# Substitutions in an antibody Fv against an ASCH domain-containing protein

The starting design was an antibody Fv modelled against an ASCH domain-containing protein, lying across a patch made mostly of helices and loops. Every structure and binding outcome described here was computed rather than measured.

Target: MNHIVYLDHKANELENLKSGEKTMIIRGAMGRRTPYGEVSVGDILYFIENKGDGLIKGAAEVKEVFNSGKLTKEESAELIEKHQDKLMLDTGLLKRFSGKRYIELFTITNFEVLEPFAFDRSKYPKMDDWLLVEDMETIKAQKT

Starting design: VH: QVQLQESGPGLVKPSETLSLTCTVSGFSGKVGAMHWVRQAPGKGLEWLGVIYKSGIAYYNTPFTSRLTISVDTSKNQFSLKLSSVTAADTAVYYCARSRQQAFAHWGQGTLVTVSS VL: EIVLTQSPDFQSVTPKEKVTITCRASQSISDDLHWYQQKPDQSPKLLIKHASTLESGIPSRFSGSGSGTDFTLTINSLEAEDAATYYCQQSDSHLRTFGQGTKLEIK

Predicted complex (target, then binder):
Amino acid sequence: MNHIVYLDHKANELENLKSGEKTMIIRGAMGRRTPYGEVSVGDILYFIENKGDGLIKGAAEVKEVFNSGKLTKEESAELIEKHQDKLMLDTGLLKRFSGKRYIELFTITNFEVLEPFAFDRSKYPKMDDWLLVEDMETIKAQKT
Amino acid sequence: QVQLQESGPGLVKPSETLSLTCTVSGFSGKVGAMHWVRQAPGKGLEWLGVIYKSGIAYYNTPFTSRLTISVDTSKNQFSLKLSSVTAADTAVYYCARSRQQAFAHWGQGTLVTVSS
Amino acid sequence: EIVLTQSPDFQSVTPKEKVTITCRASQSISDDLHWYQQKPDQSPKLLIKHASTLESGIPSRFSGSGSGTDFTLTINSLEAEDAATYYCQQSDSHLRTFGQGTKLEIK
């Protein structure tokens, strides 16, 4: 399975992945929402920045998957703080995810910088920041 | 190449504040995650805390009420302040930079003696 | 707190022997364990990261193994310059801890 994963440009998430300092991706919500339970070891994540040029610029393989059970606010904050070495969250992202009832943590390996390419987002909900993609070739945009 | 150097007073009186600076050089971009580690004479290594490039800091549990780690990005300097010191705080103090969670770069260390 | 217990505390060794040092964690830490060498009056030096990955510039006689709670540092054919104190350190938590150290001396 492939995934398109939006990273926060303000938090330097893509740059931290490129440098090797960040090795973990977080998602979280008050309910079990995509990608909860939908990511497997060996899946490929394709990275794109929010508020950027709309191009995918990196990829990595999922090495480890963690889906939490229902967490208290305190448990949620402690879980996230424990993993800050791998997550590299800034203050904004730390505040966004601390207190979410369901946390997903994805450890990645083999990060690779890609030649940037566009993709066709028309089949996906407009506000989603994590897209499930069975076949990347079906969504690659035509070259200019 | 990244180089780290600790500086500060070598002698501090009991009940006062121990204050150290770590100067980072040879780094062309981001400062990364910076740590303080100490070693009492003849003893093992003790981790004190970390500051991330975001400015978020975490401290080892025994030190949460006495320890402050801060950064001055304009000078590429990291500070340690440890208040209310006792003889038990006598140690060599190291700054260290982590990469991929491991401490790949260490300063040479500075001895701080707490004595009347 | 994650406690790391090293064994032995001290070992007197003969050059060219194989030396094994262990580190046991009080809970699973995956492969988030790192090994350091510290010679007298020197700063610690990173040897092994993530249980088994040799740091650049470290001689190949050093190796690491293990995951979960039990970890091993091996020196295959000890050299005189390897007399030092060795520490394990975990990063499974942002609150790091070190083992108590293992001192190697040459016979």

Numbering is sequential along each chain. Binder residues are marked VH or VL, and unmarked residues belong to the target.

VH Tyr52, Ser54, Ile56 and Tyr58 lay along the target stretch from Glu81 to Asp90, as did VH Gln101 and VL His94. Salt bridges joined VL Asp31 to Lys63, VL Asp32 to Lys86, VL Asp92 to Lys82 and VL Arg96 to Asp85. On a second stretch, VH Lys53 reached Asn16, and VH Arg99 reached Ser19 and Glu21.

Each round was compared with the reference, meaning the best design up to that point.

## Around target Asp85 and Lys86

Round 1 changed VH tyrosine 52 to arginine. The tyrosine had rested against Gln84, Asp85 and Met88 and hydrogen-bonded to Asp85. The variant was predicted to perform far worse than the reference, and it could not be placed reliably on the target. Although arginine could in principle pair with Asp85, a flexible charged chain probably could not replace the ring's packing.

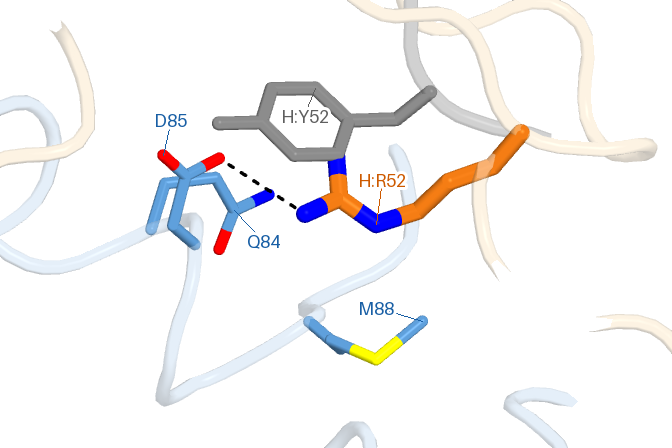
VH tyrosine 52 to arginine, with the old side chain gray, the new one orange, and target Gln84, Asp85 and Met88 blue. Dashes in these pictures mark polar contacts in a single prediction; the text counts only contacts that most of the models share.

Round 2 combined VL aspartate 32 to glutamine with VL arginine 96 to lysine. The original residues had formed salt bridges with Lys86 and Asp85, respectively. The pair pushed predicted binding sharply downward, leaving no dependable model of the complex. Glutamine lacks the charge, and lysine lacks arginine's broad hydrogen-bonding group, so either could have been responsible.

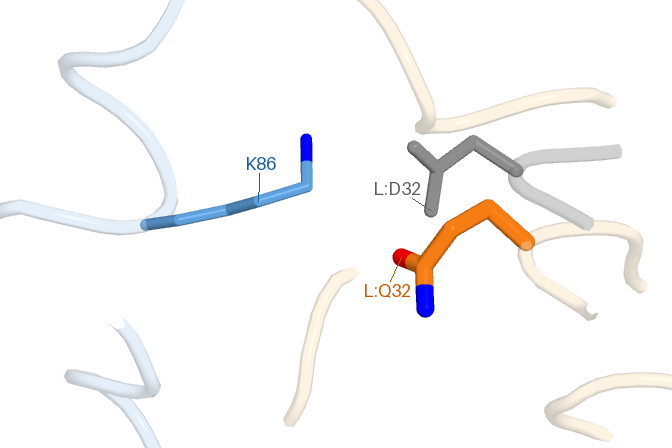
VL aspartate 32 to glutamine, beside target Lys86.

## The helical contacts at target Asn16 and Glu81

Round 3 changed VH lysine 53 to phenylalanine, replacing a hydrogen-bond partner of Asn16. The binder carrying it fell far short of the reference in predicted binding, and its position on the target was uncertain. A rigid, nonpolar ring may have been hard to accommodate beside this polar site.

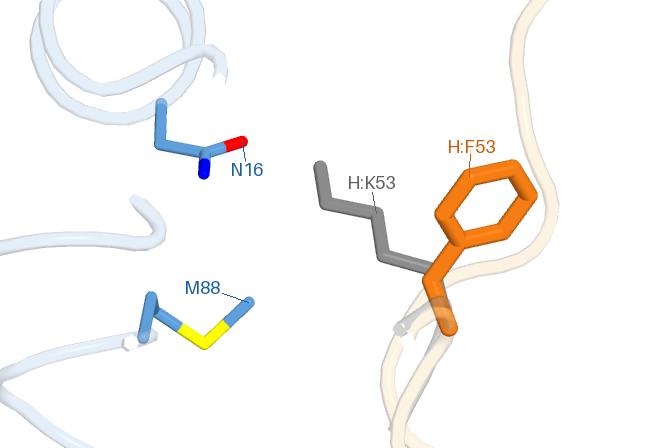
VH lysine 53 to phenylalanine, overlaid on the earlier design's pose near target Asn16 and Met88.

Round 4 changed VL histidine 94 to glutamine. The histidine had packed against Glu81 and Lys82 and hydrogen-bonded to the Glu81 backbone, while its own backbone bonded to that of Lys82. Against the reference, the variant lost heavily on predicted affinity. No convincing bound arrangement emerged. Glutamine can also form hydrogen bonds, which suggests that the ring's shape mattered.

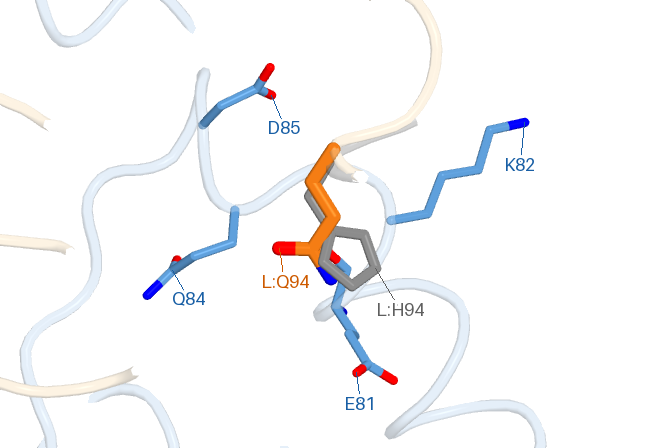
VL histidine 94 to glutamine, with target Glu81, Lys82, Gln84 and Asp85.

## CDR-H3 at target Ser19 to Glu21

Round 5 changed VH arginine 99 to tyrosine. The arginine had made a salt bridge with Glu21 and a hydrogen bond to the Ser19 backbone. The computed verdict was greatly improved binding, and the variant became the reference.

The tyrosine kept the hydrogen bond and lay against Ser19, Gly20 and Glu21. VH Lys53 gained a salt bridge with Glu21, and VH Gln100 a hydrogen bond to the Gly20 backbone. A flat ring probably suited the exposed backbone around the glycine, while other residues could meet the charge of Glu21.

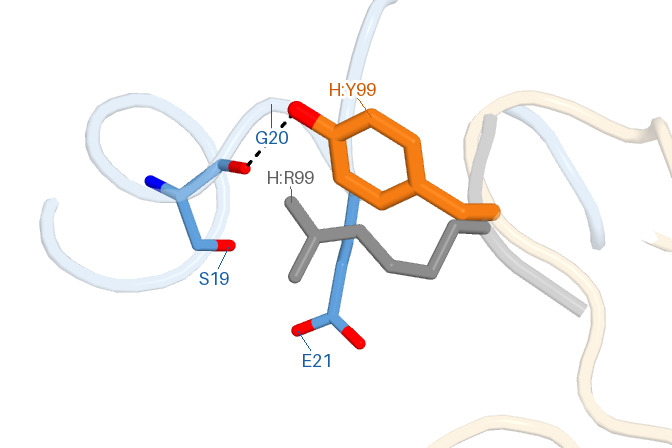
VH arginine 99 to tyrosine, with target Ser19, Gly20 and Glu21.

## Along CDR-H2

Round 6 paired VH isoleucine 56 to methionine with VH arginine 97 to tyrosine. In the reference, the isoleucine rested on Asp90 and the arginine formed a salt bridge with Glu21. The takeaway was that predicted binding deteriorated severely. The complex could not be modelled with confidence. Loss of the charge pair was a plausible cause, but the more flexible methionine was never tested separately.

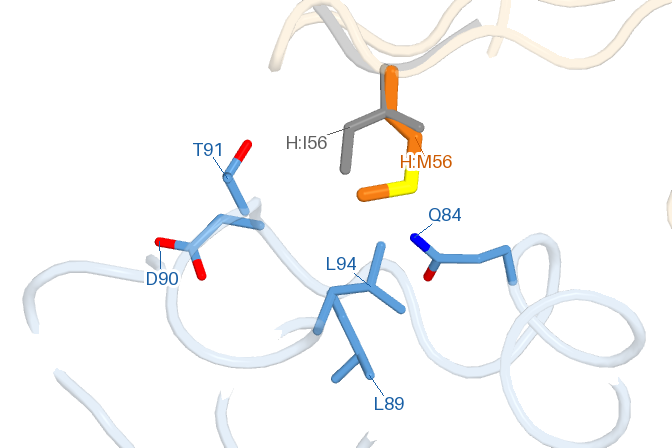
VH isoleucine 56 to methionine, overlaid on the earlier design's pose near target Leu89, Asp90 and Thr91.

Round 7 combined VH tyrosine 58 to lysine with VL aspartate 32 to glutamine. The tyrosine had leaned on Glu81 and Gln84, and the aspartate had paired with Lys86. In the prediction, this variant performed far worse than the reference and had no reliable placement. Both rounds containing VL Gln32 thus fared badly, hinting that the Lys86 bridge mattered, although neither isolated it.

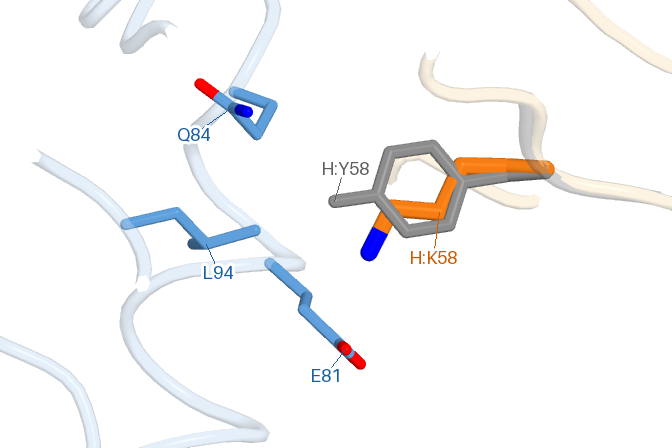
VH tyrosine 58 to lysine, overlaid on the earlier design's pose near target Glu81, Gln84 and Leu94.

Round 8 changed VH lysine 53 to glycine, removing a side chain that by then bonded to both Asn16 and Glu21. This moved predicted binding essentially nowhere, and the reference was kept. Glycine made no consistent contact with the target. The lysine's bonds were apparently dispensable here, so the earlier phenylalanine result more likely reflected the added ring, though that test used a different reference.

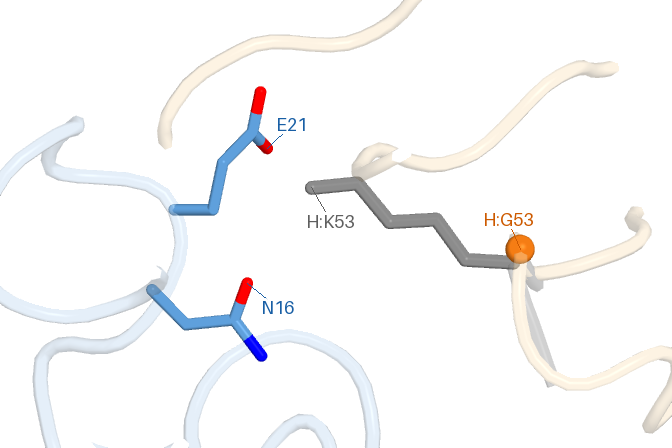
VH lysine 53 to glycine, with target Asn16 and Glu21.

## The target patches at Ser19 and Lys82 to Asp85

Round 9 joined VH tyrosine 99 to isoleucine with VL serine 93 to aspartate. The tyrosine had covered Ser19 to Glu21 and bonded to the Ser19 backbone, whereas the serine only grazed Lys82 and Asp85. This binder underperformed the reference in modelled binding. VH Ile99 merely brushed Glu21, and VL Asp93 packed against Lys82. The lost tyrosine contacts seemed the likelier cause, since isoleucine is shorter and has no hydroxyl.

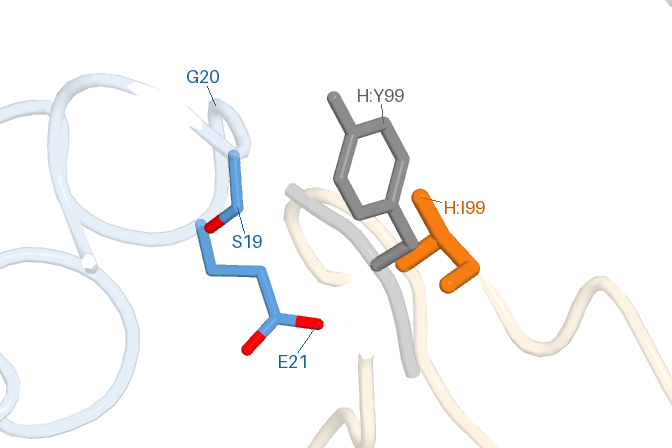
VH tyrosine 99 to isoleucine, with target Ser19, Gly20 and Glu21.

Round 10 combined VH lysine 53 to arginine with VL histidine 94 to tyrosine. The lysine had engaged Asn16 and Glu21, and the histidine Glu81 and Lys82. The variant lost to the reference on predicted affinity by a wide margin.

VH Arg53 bonded only to Asn16. VL Tyr94 kept the Glu81 packing and the backbone bond with Lys82, but lost the Glu81 hydrogen bond and the Lys82 packing. VH Tyr99 also stopped packing against Ser19. Together with round 4, this suggested a specific fit for histidine, without ruling out harm from the arginine.

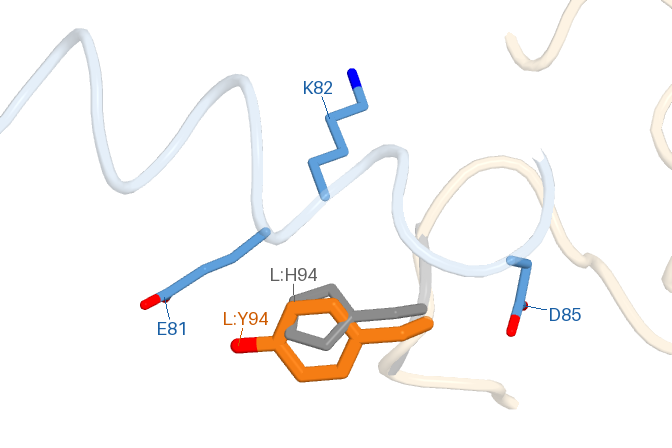
VL histidine 94 to tyrosine, with target Glu81, Lys82 and Asp85.

Round 11 changed VH tyrosine 52 to asparagine, replacing the ring that lay on Gln84, Asp85 and Met88. The verdict on predicted binding was much worse, with no trustworthy complex to inspect. Both a long and a short polar replacement had now fared badly, implying a need for tyrosine's combination of flat surface and a hydroxyl that reached Asp85.

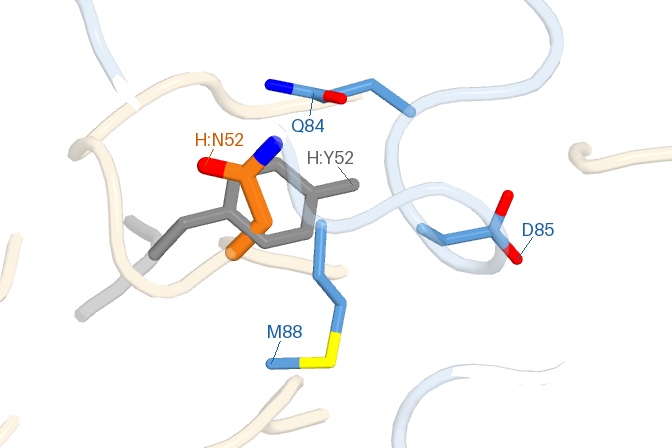
VH tyrosine 52 to asparagine, with target Gln84, Asp85 and Met88.

## CDR-H1, CDR-L3 and CDR-H3

Round 12 paired VH glycine 32 to tyrosine with VL serine 93 to aspartate. The glycine had only skimmed Glu21, and the serine Lys82 and Asp85. The upshot was that predicted binding improved, and both substitutions entered the reference.

VH Tyr32 settled against Asn16, Ser19, Glu21 and Met88, while VL Asp93 remained in marginal contact. VH Gln100 gained a backbone hydrogen bond to Glu21, but VH Lys53 lost its salt bridge and VH Tyr99 its packing with Ser19 and Gly20. The added ring surface may have outweighed those losses, though the two substitutions were not separated.

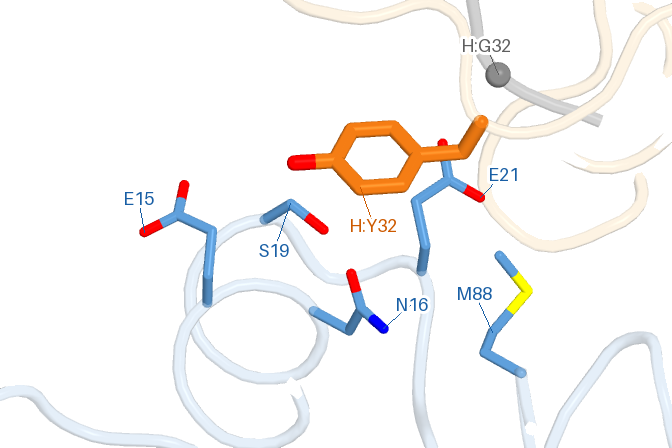
VH glycine 32 to tyrosine, with target Glu15, Asn16, Ser19, Glu21 and Met88.

Round 13 changed VH glutamine 101 to tryptophan. The glutamine had lain against Lys86. The variant was predicted to perform far worse than the reference, and no clear binding position was found. The bulky indole probably did not fit the available space.

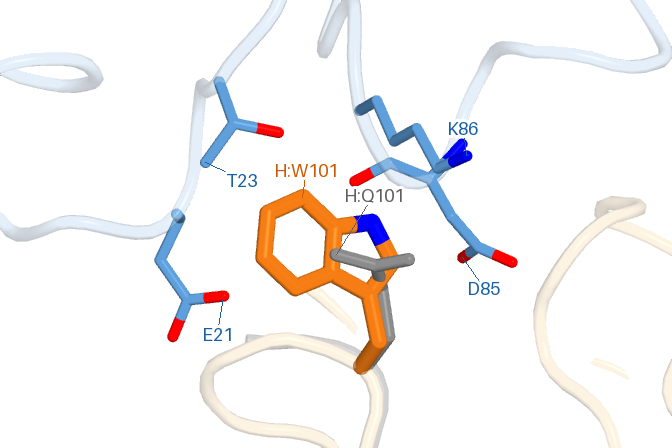
VH glutamine 101 to tryptophan, overlaid on the earlier design's pose near target Glu21, Thr23, Asp85 and Lys86.

Round 14 changed VL aspartate 93 to arginine, at a position in faint contact with Lys82 and Asp85. The substitution pushed predicted binding downward. The arginine packed against Lys82, bringing two positive charges together, and VL Asp92 lost its salbridge partner, that same lysine. Repulsion was the likely reason, allowing a peripheral residue to disturb its neighbour's contact.

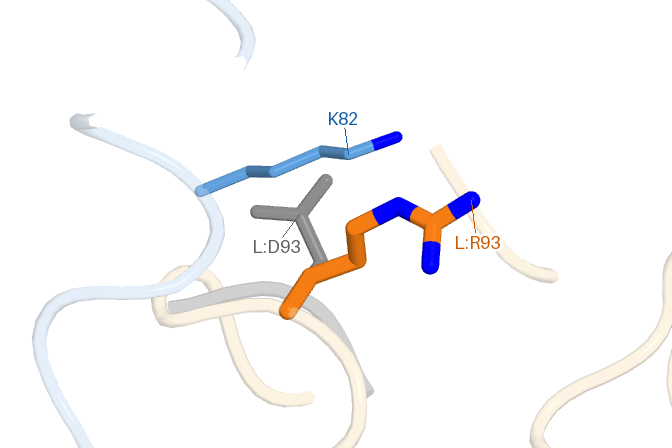
VL aspartate 93 to arginine, beside target Lys82.

Round 15 changed VH serine 98 to lysine. The serine had scarcely reached Glu21. The binder carrying the lysine far outperformed the reference in predicted binding and replaced it.

VH Lys98 packed against Glu21 and Asp85, hydrogen-bonded to both backbones and formed a salt bridge with Asp85. VH Tyr32 gained Glu15 and released Met88, and both it and VH Ala33 made backbone hydrogen bonds to Glu21. VH Gln100 lost its bond to Glu21, and VH Lys53 its bond to Asn16. Lysine's length and charge probably let it engage both target stretches at once.

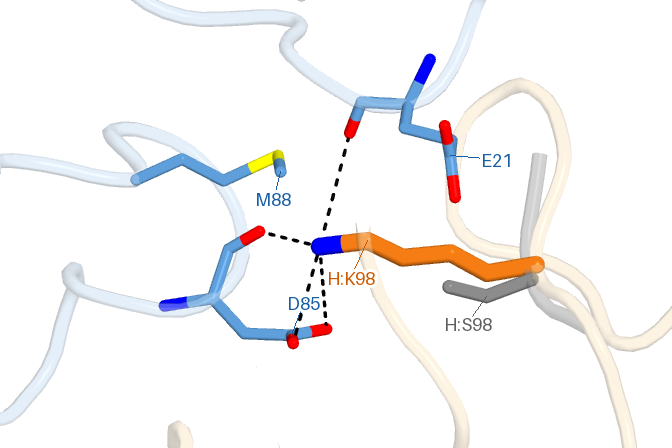
VH serine 98 to lysine, with the old binder overlaid on the new pose near target Glu21, Asp85 and Met88.

## The whole interface

The best design carried VH Tyr32, VH Lys98, VH Tyr99 and VL Asp93. It had a confidently modelled interface and was predicted to bind far better than the starting design.

Final design: VH: QVQLQESGPGLVKPSETLSLTCTVSGFSGKVYAMHWVRQAPGKGLEWLGVIYKSGIAYYNTPFTSRLTISVDTSKNQFSLKLSSVTAADTAVYYCARKYQQAFAHWGQGTLVTVSS VL: EIVLTQSPDFQSVTPKEKVTITCRASQSISDDLHWYQQKPDQSPKLLIKHASTLESGIPSRFSGSGSGTDFTLTINSLEAEDAATYYCQQSDDHLRTFGQGTKLEIK

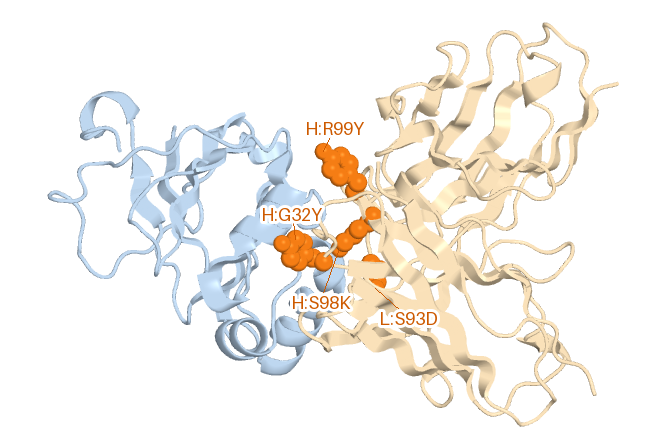
The final complex, with the target pale blue, the binder pale orange and the side chains that differ from the start as orange spheres.

The predictions favored a binder that met target Glu21 and Asp85 with positive charge, most clearly through lysine at VH 98. They also favored rings that could pack and hydrogen-bond: tyrosine at VH 52 beside Asp85 and Met88, tyrosine at VH 99 over Ser19 and Gly20, and histidine at VL 94 against Glu81 and Lys82. Evidence from paired substitutions, which was less certain, supported tyrosines at VH 32 and 58, isoleucine at VH 56, arginines at VH 97 and VL 96, and aspartate at VL 32 facing Lys86. VH 53 tolerated having no side chain. The predictions disfavored bulky aromatics at VH 53 and 101, and a positive charge at VL 93 next to Lys82.